Designing a nanobody against a bacterial DUF4398 domain-containing protein

Target sequence: MAMKKIILFLALFGFSLNTLADEVTHQLGNSGYAIREAMQAGAPRKSPASYFKALNLQNQAKKAFSNENLEMAIQVSKEAEAEAKLALKKSL

Starting nanobody: QVQLQESGGGLVQAGGSLRLSCAVSGITIDNYAMYWYRQAPGKQRELVAIIASGIPPWYADSAKGRFTISRDNTKNTVYLQMDNLKPEDTAVYYCNAGLRASKYWGQGTQVTVSS

Here is the predicted structure of the unmutated complex.
């Protein structure tokens, strides 16, 4: 019983992690791109509070990803993207 | 869970100096931008300074030339050196990492500058 449960857990865990890991990678790309756009518009000077908050959230999402906390990584990366877009809007 | 504890406030005469401390746990401050805010009675909280790795600190116009933000990564502590204090600097001072939903605010430290 314990060996079959361990094998099943690893299979389900592995499958779920692969699917969610692909989503995290895509979302981190989106938030990273939004941060770069804000930087190019001068956000570090023009809207520093929002810009540096986006950077903090991106770093927190990357750390969550490295710790295999995939749901937190996705959620925090979406927040980073939103904050970066706000920083961009304030800089235009 | 991130926790922040501000200290070092007090009563000081105009022209004086104070150094505020912010002890942080739950994150490694070297990896994050760290903020000082202040809030005077009846006013909105306003940004004072930001420290982040790899770039010069940012200061509000009201703080430039008088305040210096710094950090000690071995103590996981952020500092705000405040020189040439003015009555207008009277406020509760808060540190923050700008993380999710502002739920990581400390109680702050009161700075009172008498004329």
């Amino acid at each position: 019983m314990a060996m079959k449960k361990i094998i099943l857990f690893l299979a389900l865990f592995g499958f779920s992690l692969n699917t969610l890991a692909d989503e995290v990678t895509h979302q981190l790309g989106n938030s990273g791109y939004a941060i770069r756009e804000a930087m190019q518009a001068g956000a570090p000077r023009k809207s520093p509070a929002s810009y540096f908050k986006a950077l903090n959230l991106q770093n927190q999402a990357k750390k969550a990803f490295s710790n295999e906390n995939l749901e937190m990584a996705i959620q925090v990366s979406k927040e980073a993207e939103a904050e970066a877009k706000l920083a961009l809007k304030k800089s235009l | 869970q991130v926790q922040l504890q501000e200290s070092g406030g007090g009563l000081v005469q105009a022209g004086g100096s104070l150094r505020l401390s912010c002890a942080v746990s739950g994150i490694t401050i070297d990896n994050y931008a760290m903020y000082w805010y202040r809030q005077a009675p009846g006013k909105q909280r306003e940004l004072v300074a930001i420290i982040a790795s790899g770039i010069p600190p940012w200061y509000a116009d009201s703080a430039k030339g008088r305040f210096t933000i710094s950090r000690d990564n071995t103590k996981n502590t952020v500092y705000l050196q405040m020189d040439n204090l003015k009555p207008e600097d009277t406020a509760v001072y808060y540190c923050n990492a700008g993380l999710r939903a502002s739920k990581y605010w400390g109680q702050g430290t009161q700075v009172t500058v008498s004329s």

The site is a helical surface of the target. P48, A49 and F52 form a nonpolar patch, with K53, N56 and N59 further along and V76 and E79 on a later stretch. Residues are numbered sequentially along each chain, without an antibody numbering scheme. All structures and effects here come from a prediction model, and real binding may differ. Each design mutates the parent, meaning the best nanobody so far.

1. In the starting nanobody, I55 in CDR2 rests on the target's F52, and L99 in CDR3 lies against the target's N56. What happens with I55L and L99W together? Prediction: the modelled interaction gets much weaker. The nanobody has no reliable placement on the target. Tryptophan may be too bulky at 99, but leucine also changes the shape at 55, and either could be responsible.

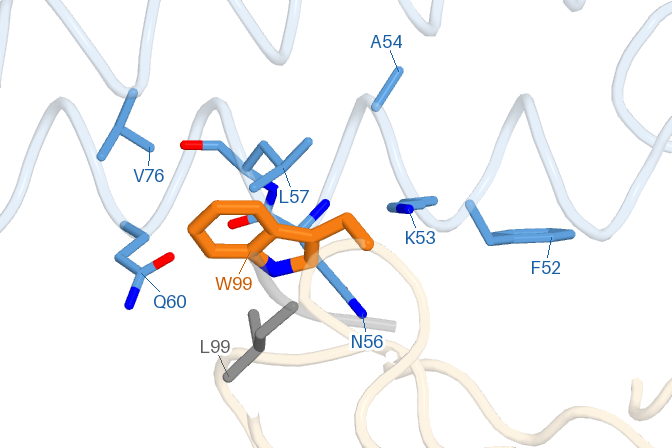
L99W laid onto the parent's pose near target K53, N56, L57 and Q60, with the old side chain gray, the new one orange and target residues blue. The close-ups each come from a single predicted structure, whose polar contacts are dashed; a bond that most other predictions lack is treated as absent in the text.

2. The nanobody's Y35, in CDR1, packs against target A49 and F52 and hydrogen-bonds to the backbone of A49 and K53. What does removing its hydroxyl with Y35F do? Prediction: the design binds much more tightly and becomes the parent. F35 keeps the ring's packing without the hydrogen bonds. A helix backbone largely satisfies its own hydrogen bonding, so burying a hydroxyl there may cost more than it returns.

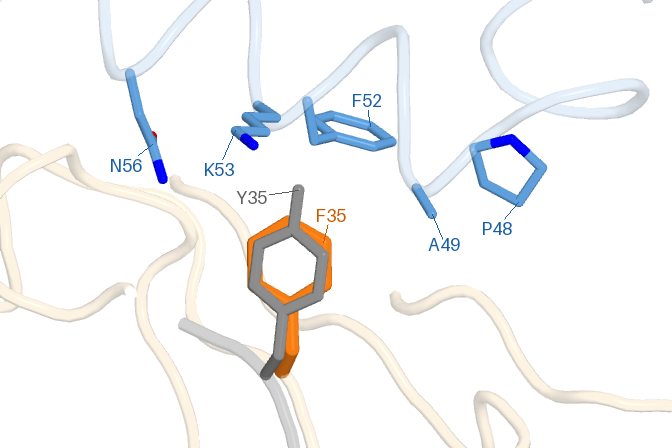
Y35F beside target P48, A49, F52, K53 and N56.

3. I50 in CDR2 sits against target P48 and F52, while A97 in CDR3 makes a backbone hydrogen bond to target N56. How does the nanobody fare with I50P and A97V? Prediction: the pair is very harmful, leaving no dependable pose. Proline could disturb the strand leading into CDR2, and valine could crowd the base of CDR3, but their effects cannot be separated.

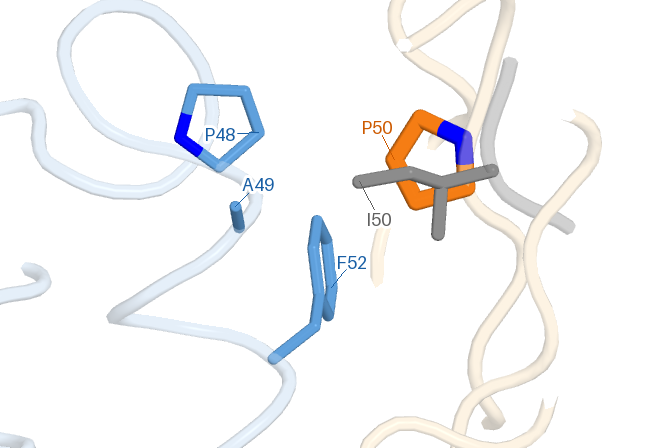
I50P with target P48, A49 and F52.

4. In the current parent, L99 only grazes target N56, L57 and Q60. What follows from L99P alone? Prediction: binding weakens greatly, and the model cannot settle on a complex. Such light contacts hardly explain the loss. Proline restricts the backbone and lacks an amide hydrogen, so it may alter the shape of CDR3.

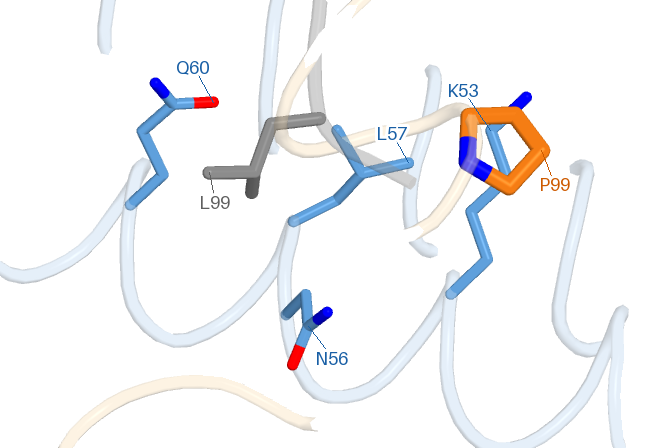
L99P laid onto the parent's pose, with target K53, N56, L57 and Q60.

5. In CDR2, I55 meets the target's F52 and W58 meets its P48. What is the effect of I55P with W58F? Prediction: the modelled interaction gets stronger, and both mutations are carried forward. P55 and F58 keep those same partners, although framework L47 loses its packing on target A49. Proline and aromatic rings often stack well, and each pairing here is of that kind. Either mutation, or both, could supply the gain.

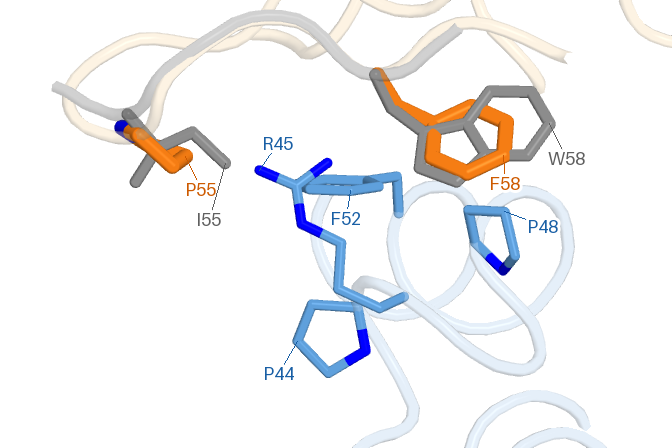
W58F and I55P near target P44, R45, P48 and F52.

6. Y32 in CDR1 leans on the target's N56. What if Y32K replaces the ring with a flexible, positive chain? Prediction: the design binds far more weakly. K32 hardly reaches N56, the nanobody's N31 loses its backbone hydrogen bond to target N59, and its L99 no longer packs on N56. The tyrosine may help support the surrounding loops.

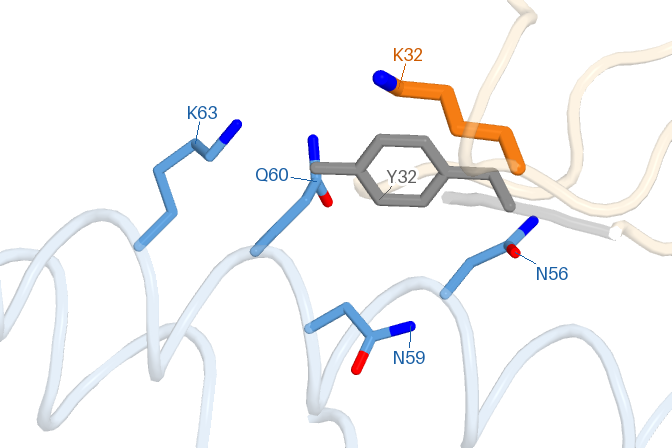
Y32K with target N56, N59, Q60 and K63.

7. G98 in CDR3 has no side chain and only brushes target K53, N56 and L57. What does G98E do here? Prediction: it strengthens binding, giving a new parent. E98 packs against target K53 and forms a salt bridge with it, the likely source of the gain. The pose also shifts. The nanobody's N31 moves its backbone hydrogen bond from N59 to N56 and meets Q60, A33 trades packing on the target's F52 for N56, and Y32 eases away from N56.

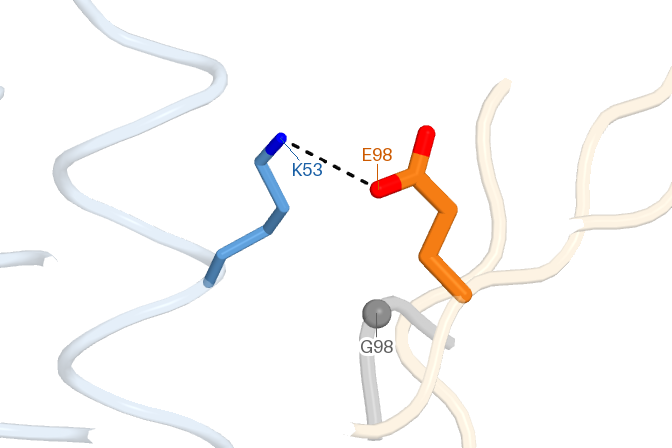
G98E and the target's K53.

8. R100 in CDR3 lies against target V76 and E79, forming a salt bridge with the latter. How does R100K, which keeps the charge, compare? Prediction: the modelled interaction gets weaker. K100 still touches E79 and makes a backbone hydrogen bond to target K53, but the salt bridge and V76 contact are gone, as is the packing of nanobody N31 on Q60. Arginine's longer reach and broad charged tip probably suit this spot better.

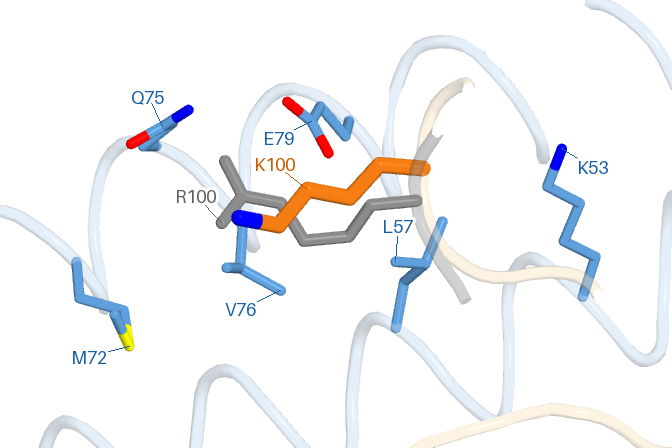
R100K among target K53, L57, M72, Q75, V76 and E79.

9. The nanobody's F35 now packs on target A49 and K53. What happens when F35M puts a flexible nonpolar chain there? Prediction: the mutation is harmful to binding. M35 makes only faint contact with K53, and R100 loses packing on target E79, though N31 gains a hydrogen bond to target Q60. A flat, rigid ring seems to fill this space better.

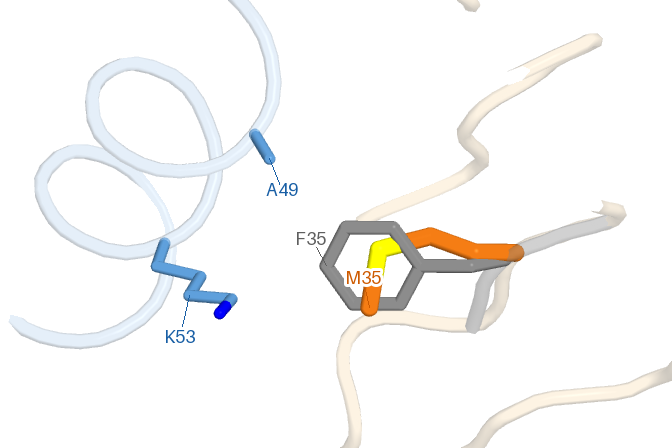
F35M next to target A49 and K53.

10. While F35 covers target A49 and K53, the nanobody's S53 in CDR2 hydrogen-bonds to target N59 and, through backbone, to N56. What comes of combining F35L and S53K? Prediction: binding is much weaker, with no trustworthy pose. Leucine removes the ring at 35, while lysine replaces a small hydrogen-bonding residue and brings positive charge toward target K63. Either could account for the result.

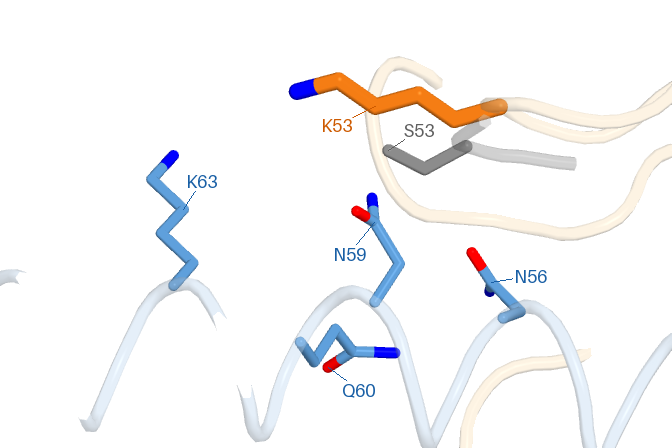
The nanobody's S53K near target N56, N59, Q60 and K63.

11. In CDR2, I50 contacts target P48 and F52, and the small A52 sits against target N56. How do I50L and A52W change things? Prediction: the modelled interaction weakens sharply, and no convincing complex forms. There may be no room for tryptophan so close to the helix, though leucine's different branching could also matter.

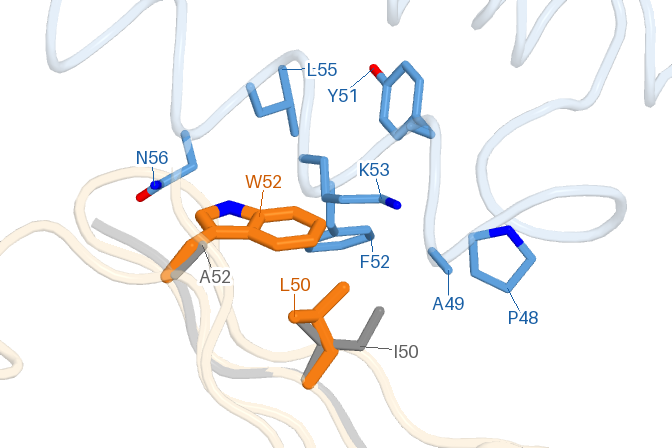
A52W and I50L laid onto the parent's pose, with target P48, A49, F52, L55 and N56.

12. The nanobody's F58 packs on both P48 and F52 of the target. What does F58R do to the design? Prediction: it is very harmful, and the nanobody's placement becomes uncertain. Arginine probably matches this nonpolar patch poorly, and its charge may be repelled by the target's nearby R45.

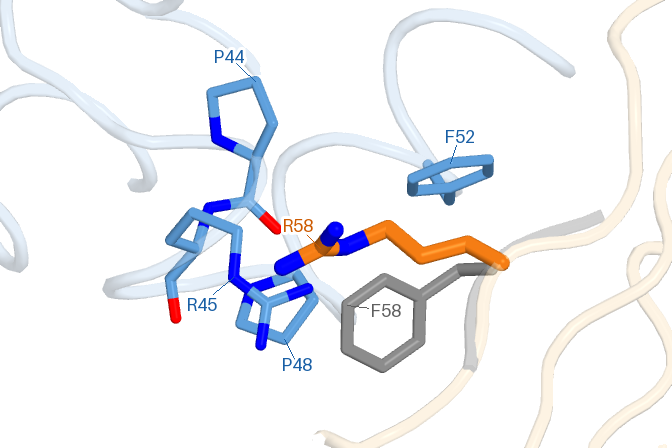
F58R laid onto the parent's pose, with target P44, R45, P48 and F52.

13. Since the pose shifted, the nanobody's Y32 has had only slight contact with target N56. What about a smaller ring, Y32H? Prediction: this design binds much more weakly. H32 does pack on N56, while N31 and A33 return to their earlier contacts, N31 giving up N56 and Q60 for N59. The contacts alone do not explain so large a loss. As with lysine, the substitution may remove support that tyrosine gives the loop.

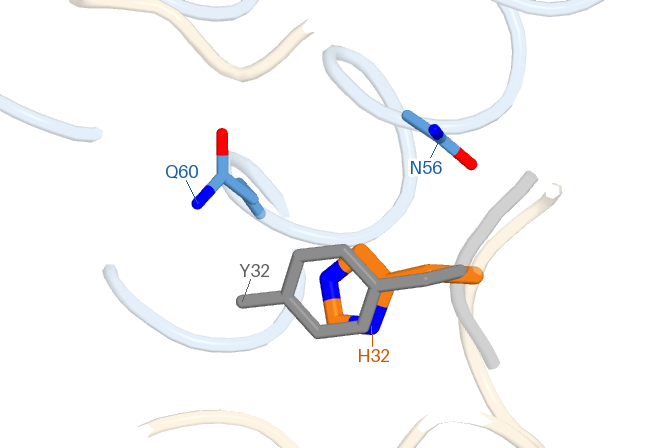
Y32H with target N56 and Q60, the parent laid onto the new pose.

14. In CDR3, L99 lightly touches target N56, L57 and Q60, while R100 reaches V76 and E79. What is the outcome of L99I with R100L? Prediction: the pair greatly weakens binding. I99 just grazes Q60, and L100 packs on Q60 and makes a backbone hydrogen bond to it, leaving V76 and E79. Contacts in CDR1 rearrange too, with F35 moving from the target's A49 to its F52. Losing the salt bridge is a plausible cause, as with R100K, but L99I may contribute.

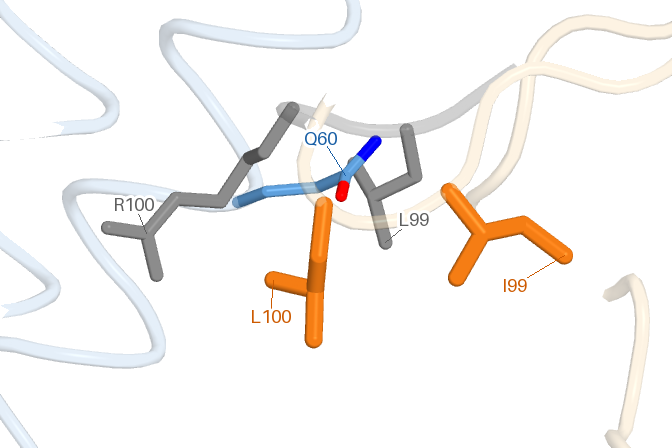
R100L and L99I with target Q60, the parent laid onto the new pose.

15. Y59 in CDR2 has no lasting contact with the target. Does Y59L make a difference? Prediction: it is harmless but brings no clear gain, so the parent stays. L59 also sits clear of the target, and S53 gains a backbone hydrogen bond to target N59. Framework D61 loses its salt bridge to target R45, while K64 loses an unfavorable approach to that same arginine, and these changes may offset each other.

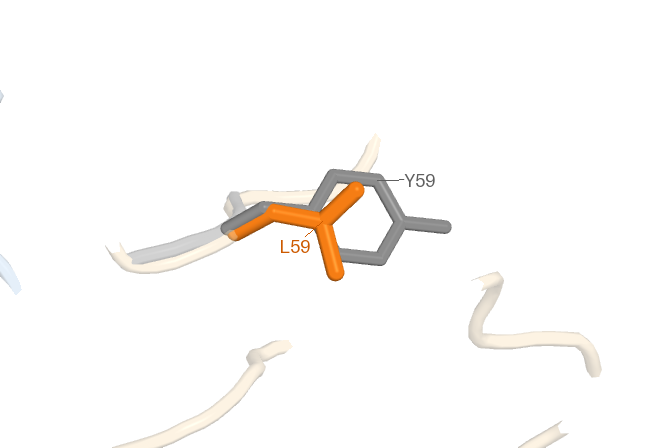
Y59L, with no target residue close enough to be drawn.

16. The nanobody's F58 lies against target P48 and F52. What does adding a hydroxyl with F58Y do? Prediction: binding is essentially unchanged, and F58 is retained. Y58 packs on the same residues. The ring appears to do the work, and the hydroxyl may face solvent here, whereas at position 35 it met the helix backbone.

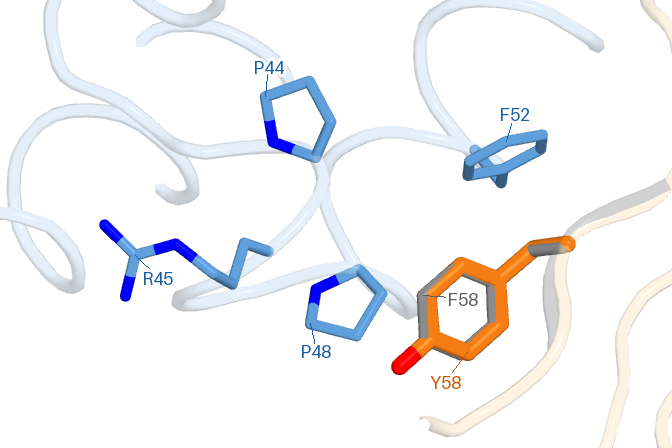
F58Y near target P44, R45, P48 and F52.

The best overall is design 7, carrying Y35F, I55P, W58F and G98E. It is predicted to bind much more tightly than the starting nanobody, and its modelled interface is a confident one.

Final nanobody: QVQLQESGGGLVQAGGSLRLSCAVSGITIDNYAMFWYRQAPGKQRELVAIIASGPPPFYADSAKGRFTISRDNTKNTVYLQMDNLKPEDTAVYYCNAELRASKYWGQGTQVTVSS

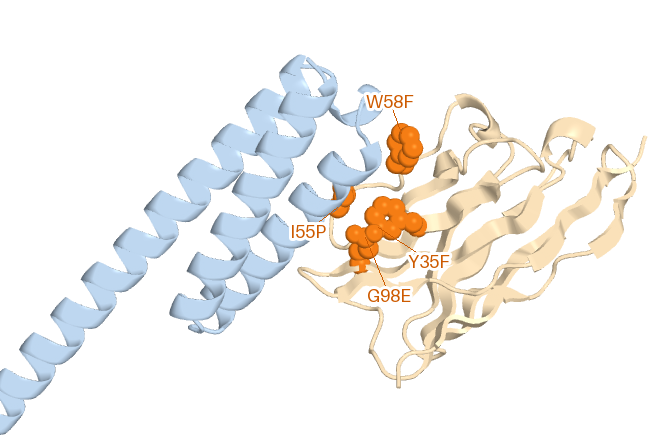
The whole final complex, with the target pale blue, the nanobody pale orange and the side chains that differ from the start as orange spheres.

What does this target want from a binder? The predictions favor nonpolar cover around its P48, A49 and F52, supplied by phenylalanine at nanobody position 35, phenylalanine or tyrosine at 58, and I50 and P55, although those last two were only ever changed alongside other mutations. They also favor matched charges in CDR3, with glutamate at 98 for the target's K53 and arginine at 100 for its E79. In the final model, the nanobody's N31 and S53 provide hydrogen bonds along target N56, N59 and K63, while the small A33 and A52 fit against N56.

The predictions argue against tyrosine or methionine at 35, arginine at 58, proline at 99 and lysine at 100. They also favor keeping Y32 over lysine or histidine, even though it makes little direct contact with the target.